The starting design was an 80-residue helical minibinder that lay against a mostly helical surface of a glutathione S-transferase family protein from a Deltaproteobacteria bacterium. Every structure and outcome here reflects a computational prediction of the interface, not a laboratory measurement.

Target sequence: MDGDGVIYESAIINEYLEEKYPTTPLMPNDQLQRAKVRIWIDFFNSRIHPAAHDITHDKEPEKAKERMQNHLCTLDVAIAEKEYIAGPYSLADVTFVPFYVRRDRYGVVIDNSLPNLKRWGDELVARPAVASTL

Starting binder sequence: MDEEEARRILRALAEFLSEVGDTDEDLLEALRSGNIDSPEVLLRIMILVQQFFYRVEELDEPLPPDLVEFIEEARRARRS

Predicted starting complex, target first:
């Protein structure tokens, strides 16, 4: 908690819920595939979120925006020919949703210069179970 | 004992979500009753947990003590 940021706490809570209530299909049973999902969740929590935090707290915001742009480019490439970031629909995609809908808070524009991110985000938020929560 | 702990955590989440935002009342009631073991309900809760923590970070608000205790215990257990 000291210096780790509260976003890592949400991952702990959601991992507990997934383990306790195993009816959700958001984590695969295969160990390698589970690791892929966790790698992408960690990317959000260790790369994207800290950049967003620094932007909103005015901590070297121009450098933070540069880091954010690089991370968004990484995601755009990673999702380019995939429907979901880790393969099957998973908690890694769910993790992206709140960032996508809140992107204006961080001065982030996801448009045709990041076309795969735009497609991915728009499709995720249009899913009925996601849309009903937003 | 584990069921009682789970119910306390779910109630703490419900209280937390109701204080911060526009969480649907049916979802809060599901959390309070522990009736959340369905794919759609769990998905909605996980999205809200994530959204809420972005808001907590932005508003610099403290987490409820029961959630803090759970998170610390879970972190220790994962490092065993």

The binder's third helix made most of the contacts. Its L43, M46, I47, V49 and F53 covered a largely nonpolar surface that included target I13, L17, L91, V94 and V130, and its Q50 hydrogen-bonded to target S10. One end of this helix sat by target Y21, the other by target R102 and R105. The fourth helix rested on target I12, I13 and Y16.

## Step 1: R55E

Within the binder, R55E increased predicted affinity for the target. Binder R55 had placed a positive charge beside target R102, whereas glutamate formed a salt bridge with it. Turning repulsion into attraction probably explained the gain, and the substitution was carried forward.

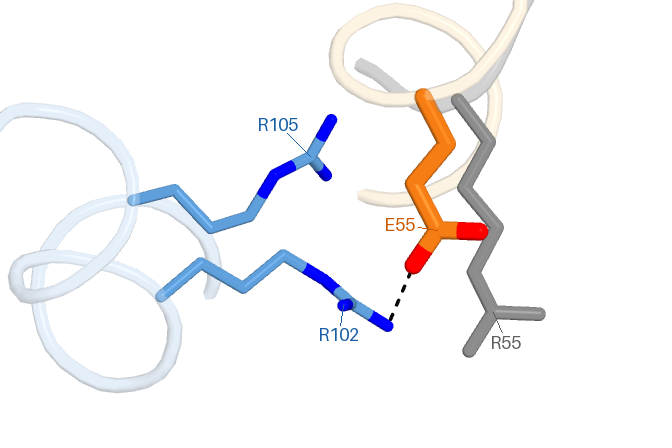
Binder R55E near target R102 and R105, with the old side chain gray, the new one orange and target residues blue. Here and below, any dashes link polar atoms that lie close in one sampled model; the discussion ignores those that don't recur across predictions.

## Step 2: L10F+E58R

The predicted effect of L10F+E58R on binding was negative, and the pair was dropped. Binder F10 made fuller contact with target L17 and Y21 than leucine had. Binder R58 gained a backbone hydrogen bond with target H57 but brought positive charge near target R105, a plausible cost that was not tested alone.

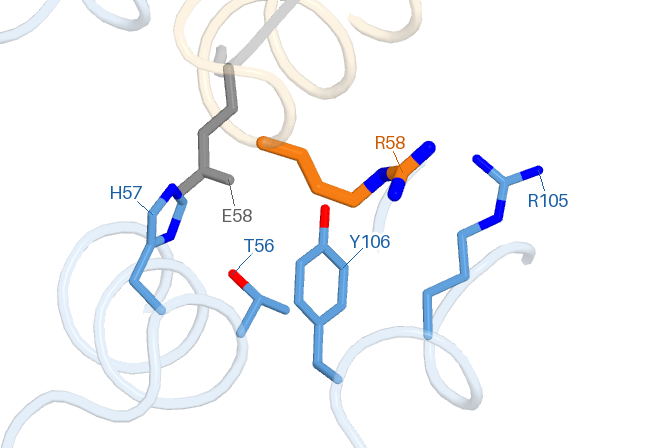
Binder E58R with target T56, H57, R105 and Y106, the old binder overlaid on the new pose.

## Step 3: S38H+L42I

With S38H+L42I, the binder was modelled to bind more loosely, so neither was kept. Binder S38 had grazed target T24, while histidine found no stable partner. Binder I42 still touched target Y21 and added T24. These small changes did not clearly explain the decline.

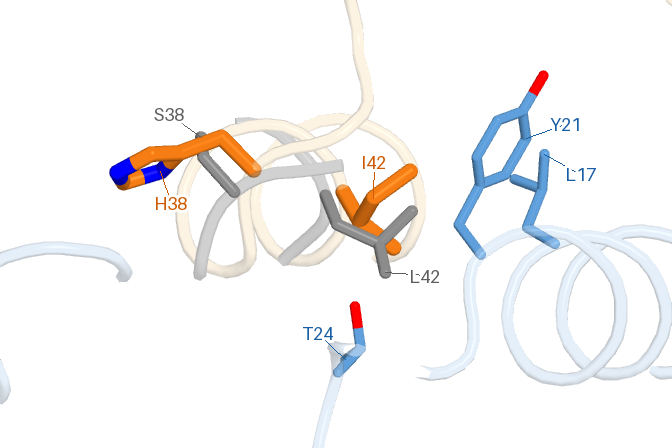
Binder L42I and S38H with target L17, Y21 and T24.

## Step 4: Q51F

With Q51F in place, the binder was predicted to roughly match the best design so far. Glutamine had rested on target P98, and phenylalanine also reached target V97, V101, R102 and L134. The broader contact brought no evident benefit, and Q51 stayed.

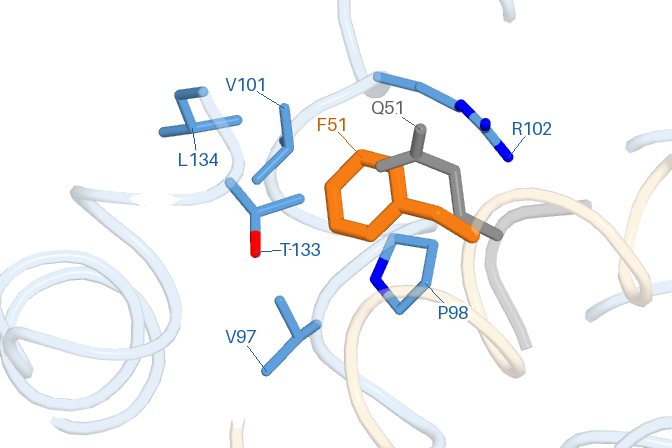
Binder Q51F with target V97, P98, V101, R102, T133 and L134.

## Step 5: D37S+M46F

D37S+M46F decreased computed affinity and was discarded. Binder D37 had touched target Y21 and hydrogen-bonded to T23, but serine kept only a backbone hydrogen bond with T23. Binder F46 retained methionine's partners and added target T24. Either a looser loop or a poorly fitting ring could have been responsible.

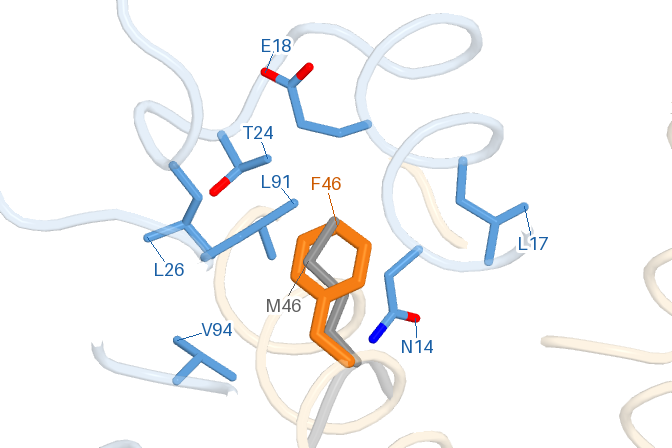
Binder M46F with target N14, L17, E18, T24, L26, L91 and V94.

## Step 6: L42Y

The modelled effect of L42Y was strongly negative, and leucine stayed. Tyrosine gave up leucine's contact with target Y21 and hydrogen-bonded to target L17 and E18, while binder D37 lost contacts with target Y21 and T23. The larger side chain may have disturbed this corner more than its new bonds repaid.

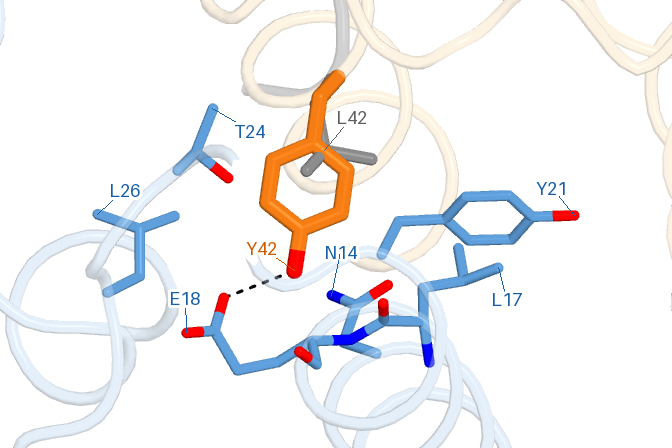
Binder L42Y with target N14, L17, E18, Y21, T24 and L26.

## Step 7: M46Q+E55R

Once M46Q+E55R was introduced, predicted binding loosened, and the pair was set aside. Binder Q46 held on to target N14 but lost methionine's packing against L17, E18, L26 and L91. Binder R55 replaced the salt bridge to target R102 with the original pairing of like charges. Both probably contributed.

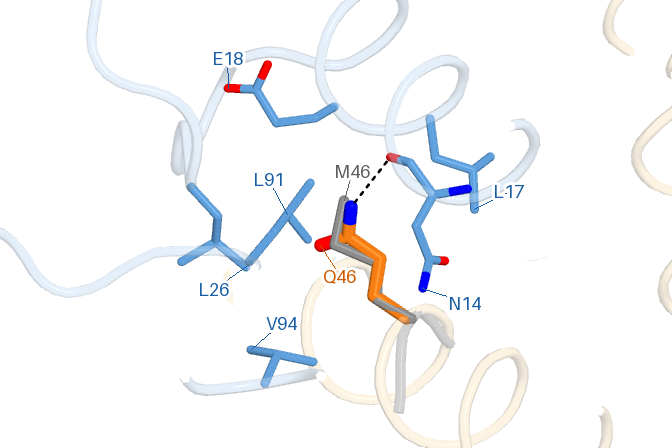
Binder M46Q with target N14, L17, E18, L26, L91 and V94.

## Step 8: L13D+E58D

With L13D+E58D, the binder was predicted to fall far short of the best design so far, and neither was kept. Binder L13 had lain against target I13, and binder E58 had brushed target H57. The variant could not be placed reliably, leaving its contacts unknown. A charge at nonpolar position 13 may have unsettled the fold or the interface.

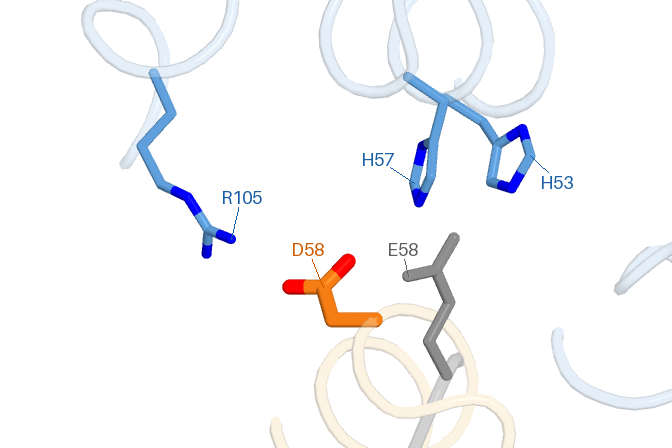
Binder E58D with target H53, H57 and R105, the variant overlaid on the earlier design's pose.

## Step 9: L42Q

L42Q lowered predicted affinity and was dropped. Glutamine preserved the contact with target Y21 and added hydrogen bonds to its backbone and to target T23. As with tyrosine, however, binder D37 lost contacts with those residues, suggesting that the new bonds came at the expense of existing interactions.

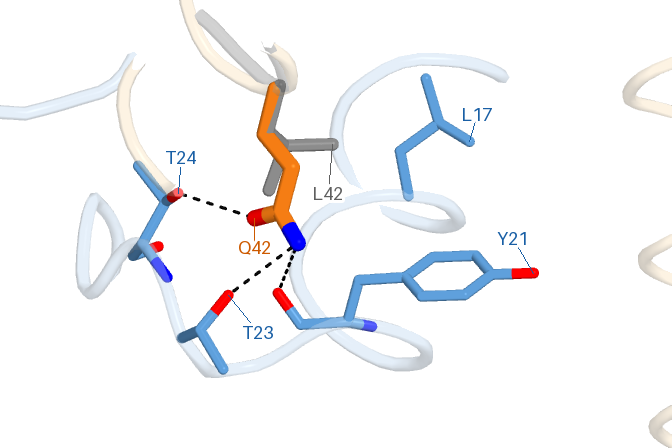
Binder L42Q with target L17, Y21, T23 and T24.

## Step 10: Y54S+E57D

The computed effect of Y54S+E57D was positive, and both were carried forward. Binder Y54 had pressed against target H49, P98 and F99, whereas serine only skimmed I7 and H49. The hydrogen bond from binder position 57 moved from target H49 to H53, and binder I47 reached target V97. Shorter side chains may have let the helix settle better, though neither substitution could be credited alone.

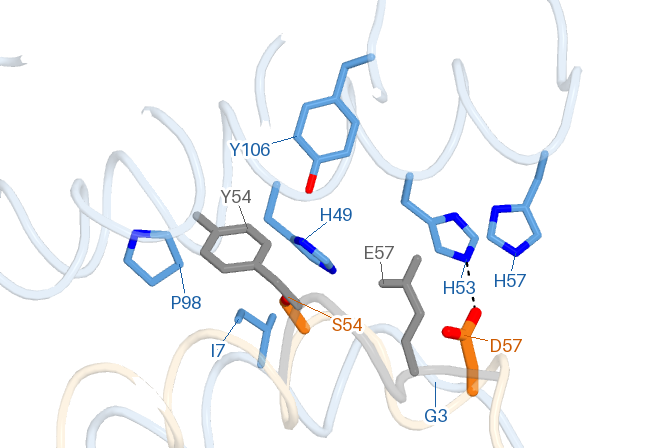
Binder Y54S and E57D with target G3, I7, H49, H53, H57, P98 and Y106.

## Step 11: L13Y+V49A

Carrying L13Y+V49A, the binder was expected to bind far more loosely, and the pair was discarded. Binder Y13 retained little of leucine's contact with target I13. Binder V49 had fitted against target S10, I13 and N14, while alanine scarcely reached S10 and N14. Thinner packing around target I13 was a likely cause.

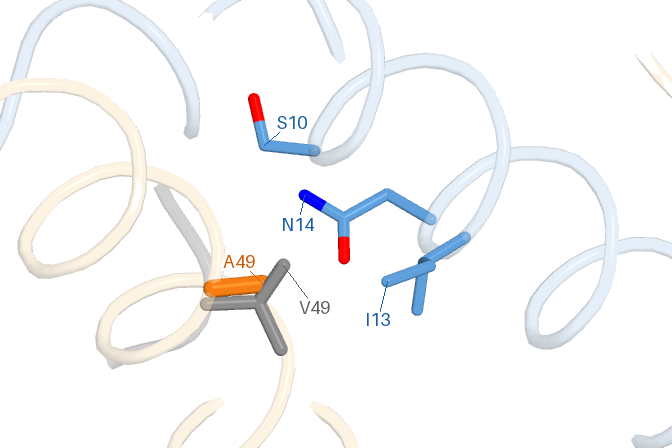
Binder V49A with target S10, I13 and N14.

## Step 12: L13V+A74D

With L13V+A74D in place, the binder was predicted to outbind the best design so far, and it took that design's place. Local contacts did not explain this: binder V13 lost steady contact with target I13, and binder D74 lay against the like-charged target E9, where alanine had only grazed I12. Elsewhere, binder M1 gained target I12 and I13, and binder A6 gained target Y16, so a small rearrangement may have helped.

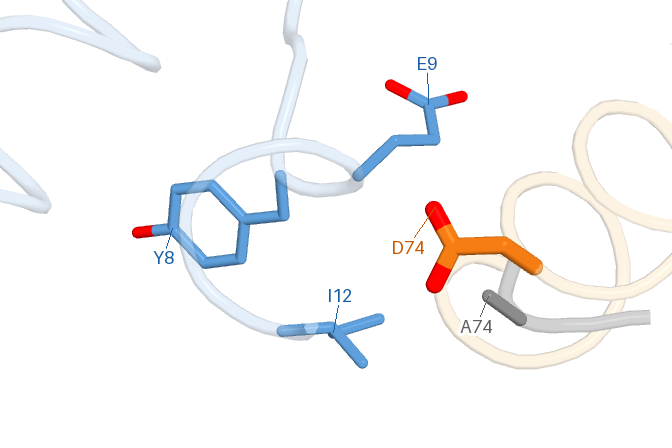
Binder A74D with target Y8, E9 and I12, the old binder overlaid on the new pose.

## Step 13: E58L+R78L

E58L+R78L reduced modelled affinity and was not kept. Binder E58 had contacted target T56 and H57, while leucine lay against H49, A52, H53 and Y106 and made a backbone hydrogen bond with T56. Binder L78 lost arginine's contact with target Y8 and its salt bridge to E9, a loss that may have outweighed the new packing.

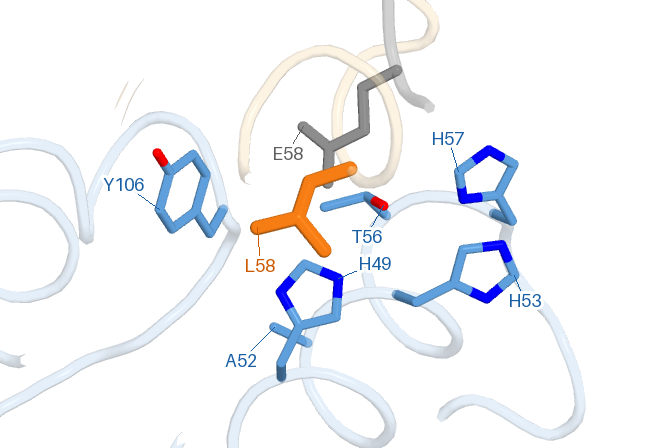
Binder E58L with target H49, A52, H53, T56, H57 and Y106, the old binder overlaid on the new pose.

## Step 14: M1L+Q51F

The predicted effect of M1L+Q51F was strongly negative, and both were dropped. Binder L1 kept target Y16 but lost I12 and I13, binder F51 added target V101 and L134, and the binder shifted on the target. Q51F had been neutral earlier, which cast suspicion on M1L, although the surrounding design had since changed.

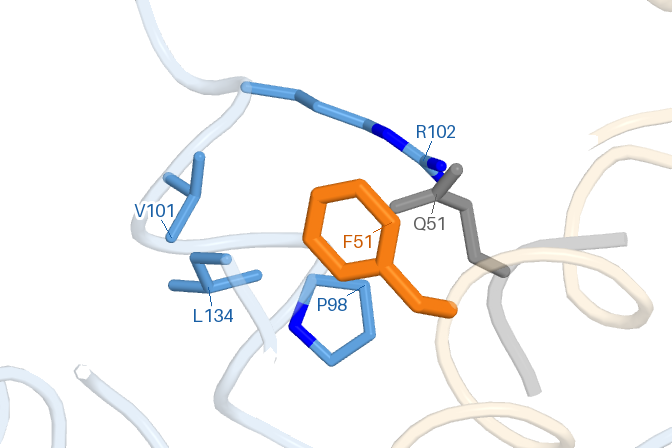
Binder Q51F with target P98, V101, R102 and L134.

## Step 15: E3D

After E3D, the binder was computed to bind far more loosely, so glutamate stayed. Binder E3 had formed a salt bridge with target K20, which aspartate, one carbon shorter, apparently could not maintain. Binder M1 and A6 also lost packing, suggesting that the bridge helped hold the first helix against the target.

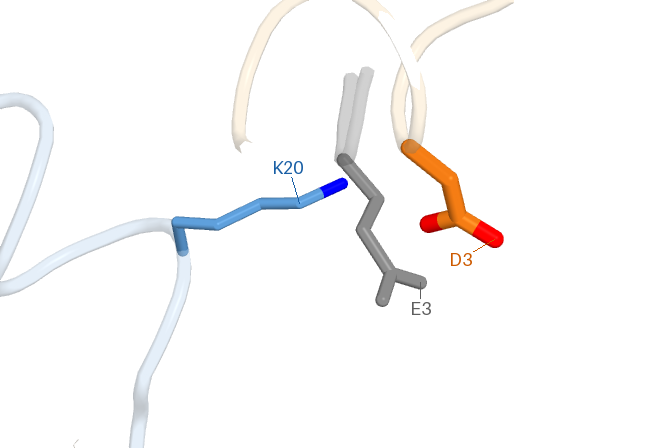
Binder E3D with target K20, the old binder overlaid on the new pose.

## Step 16: I45V

With I45V, the binder was predicted to underperform the best design so far by a wide margin, and isoleucine stayed. Both side chains only brushed target L17, so direct contact offered no explanation. Binder M1 and A6 again lost their earlier packing, and I45 may have supported the arrangement of the binder's own helices.

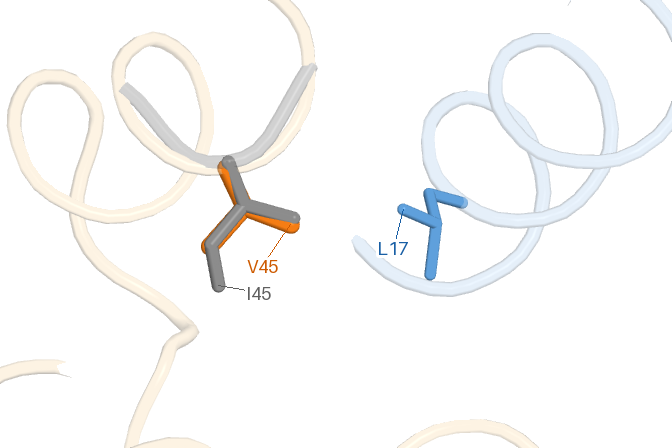
Binder I45V with target L17.

## Step 17: I47V

I47V left predicted affinity about unchanged and was not adopted. Valine kept target V97 and exchanged P98 and V130 for T133 and L134, apparently an even trade. Binder M1 and A6 lost the same packing as in the previous two steps, so that loss alone was unlikely to explain those large declines.

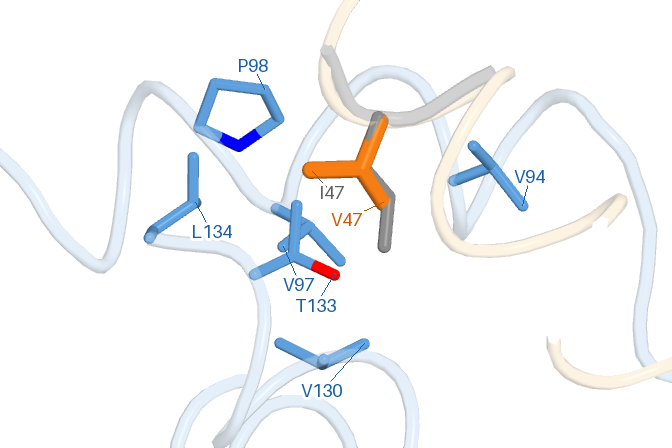
Binder I47V with target V94, V97, P98, V130, T133 and L134.

## The final design

The overall best design came from step 12 and carried L13V+Y54S+R55E+E57D+A74D. It was predicted to bind far better than the start, with a confidently modelled interface.

Final binder sequence: MDEEEARRILRAVAEFLSEVGDTDEDLLEALRSGNIDSPEVLLRIMILVQQFFSEVDELDEPLPPDLVEFIEEDRRARRS

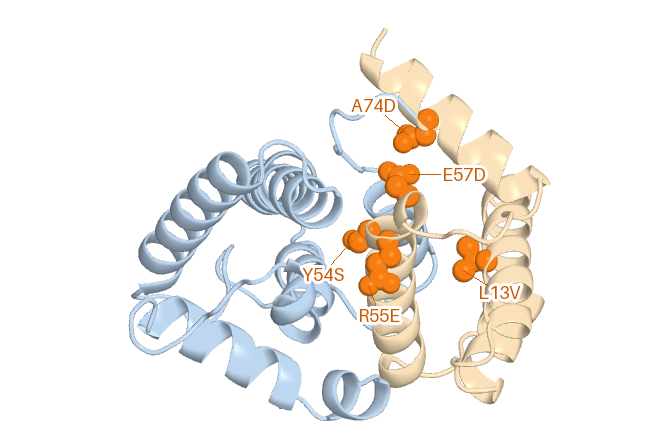
The whole final complex, with the target pale blue, the binder pale orange and side chains that differ from the start as orange spheres.

## What this target wants

The predictions favored a nonpolar face on the binder's third helix, formed by L43, M46, I47, V49 and F53, with Q50 hydrogen-bonding to target S10 and N45. Leucine beat each alternative tried at binder position 42, and isoleucine was much preferred to valine at 45, whereas 47 tolerated either. Support for keeping binder M1, M46 and V49 came only from paired substitutions.

Around that face, the predictions favored complementary charges with enough reach: binder E55 for target R102 and R105, binder E3 for target K20 and, less certainly, binder R78 for target E9. The smaller binder residues S54 and D57 helped as a pair, as did V13 with D74.

They argued against positive charge facing target R102 and R105, against shortening binder E3, and, in paired tests, against aspartate or tyrosine at binder position 13. Extra hydrogen bonds or aromatic bulk did not reliably improve predicted binding, particularly where existing contacts were lost in exchange.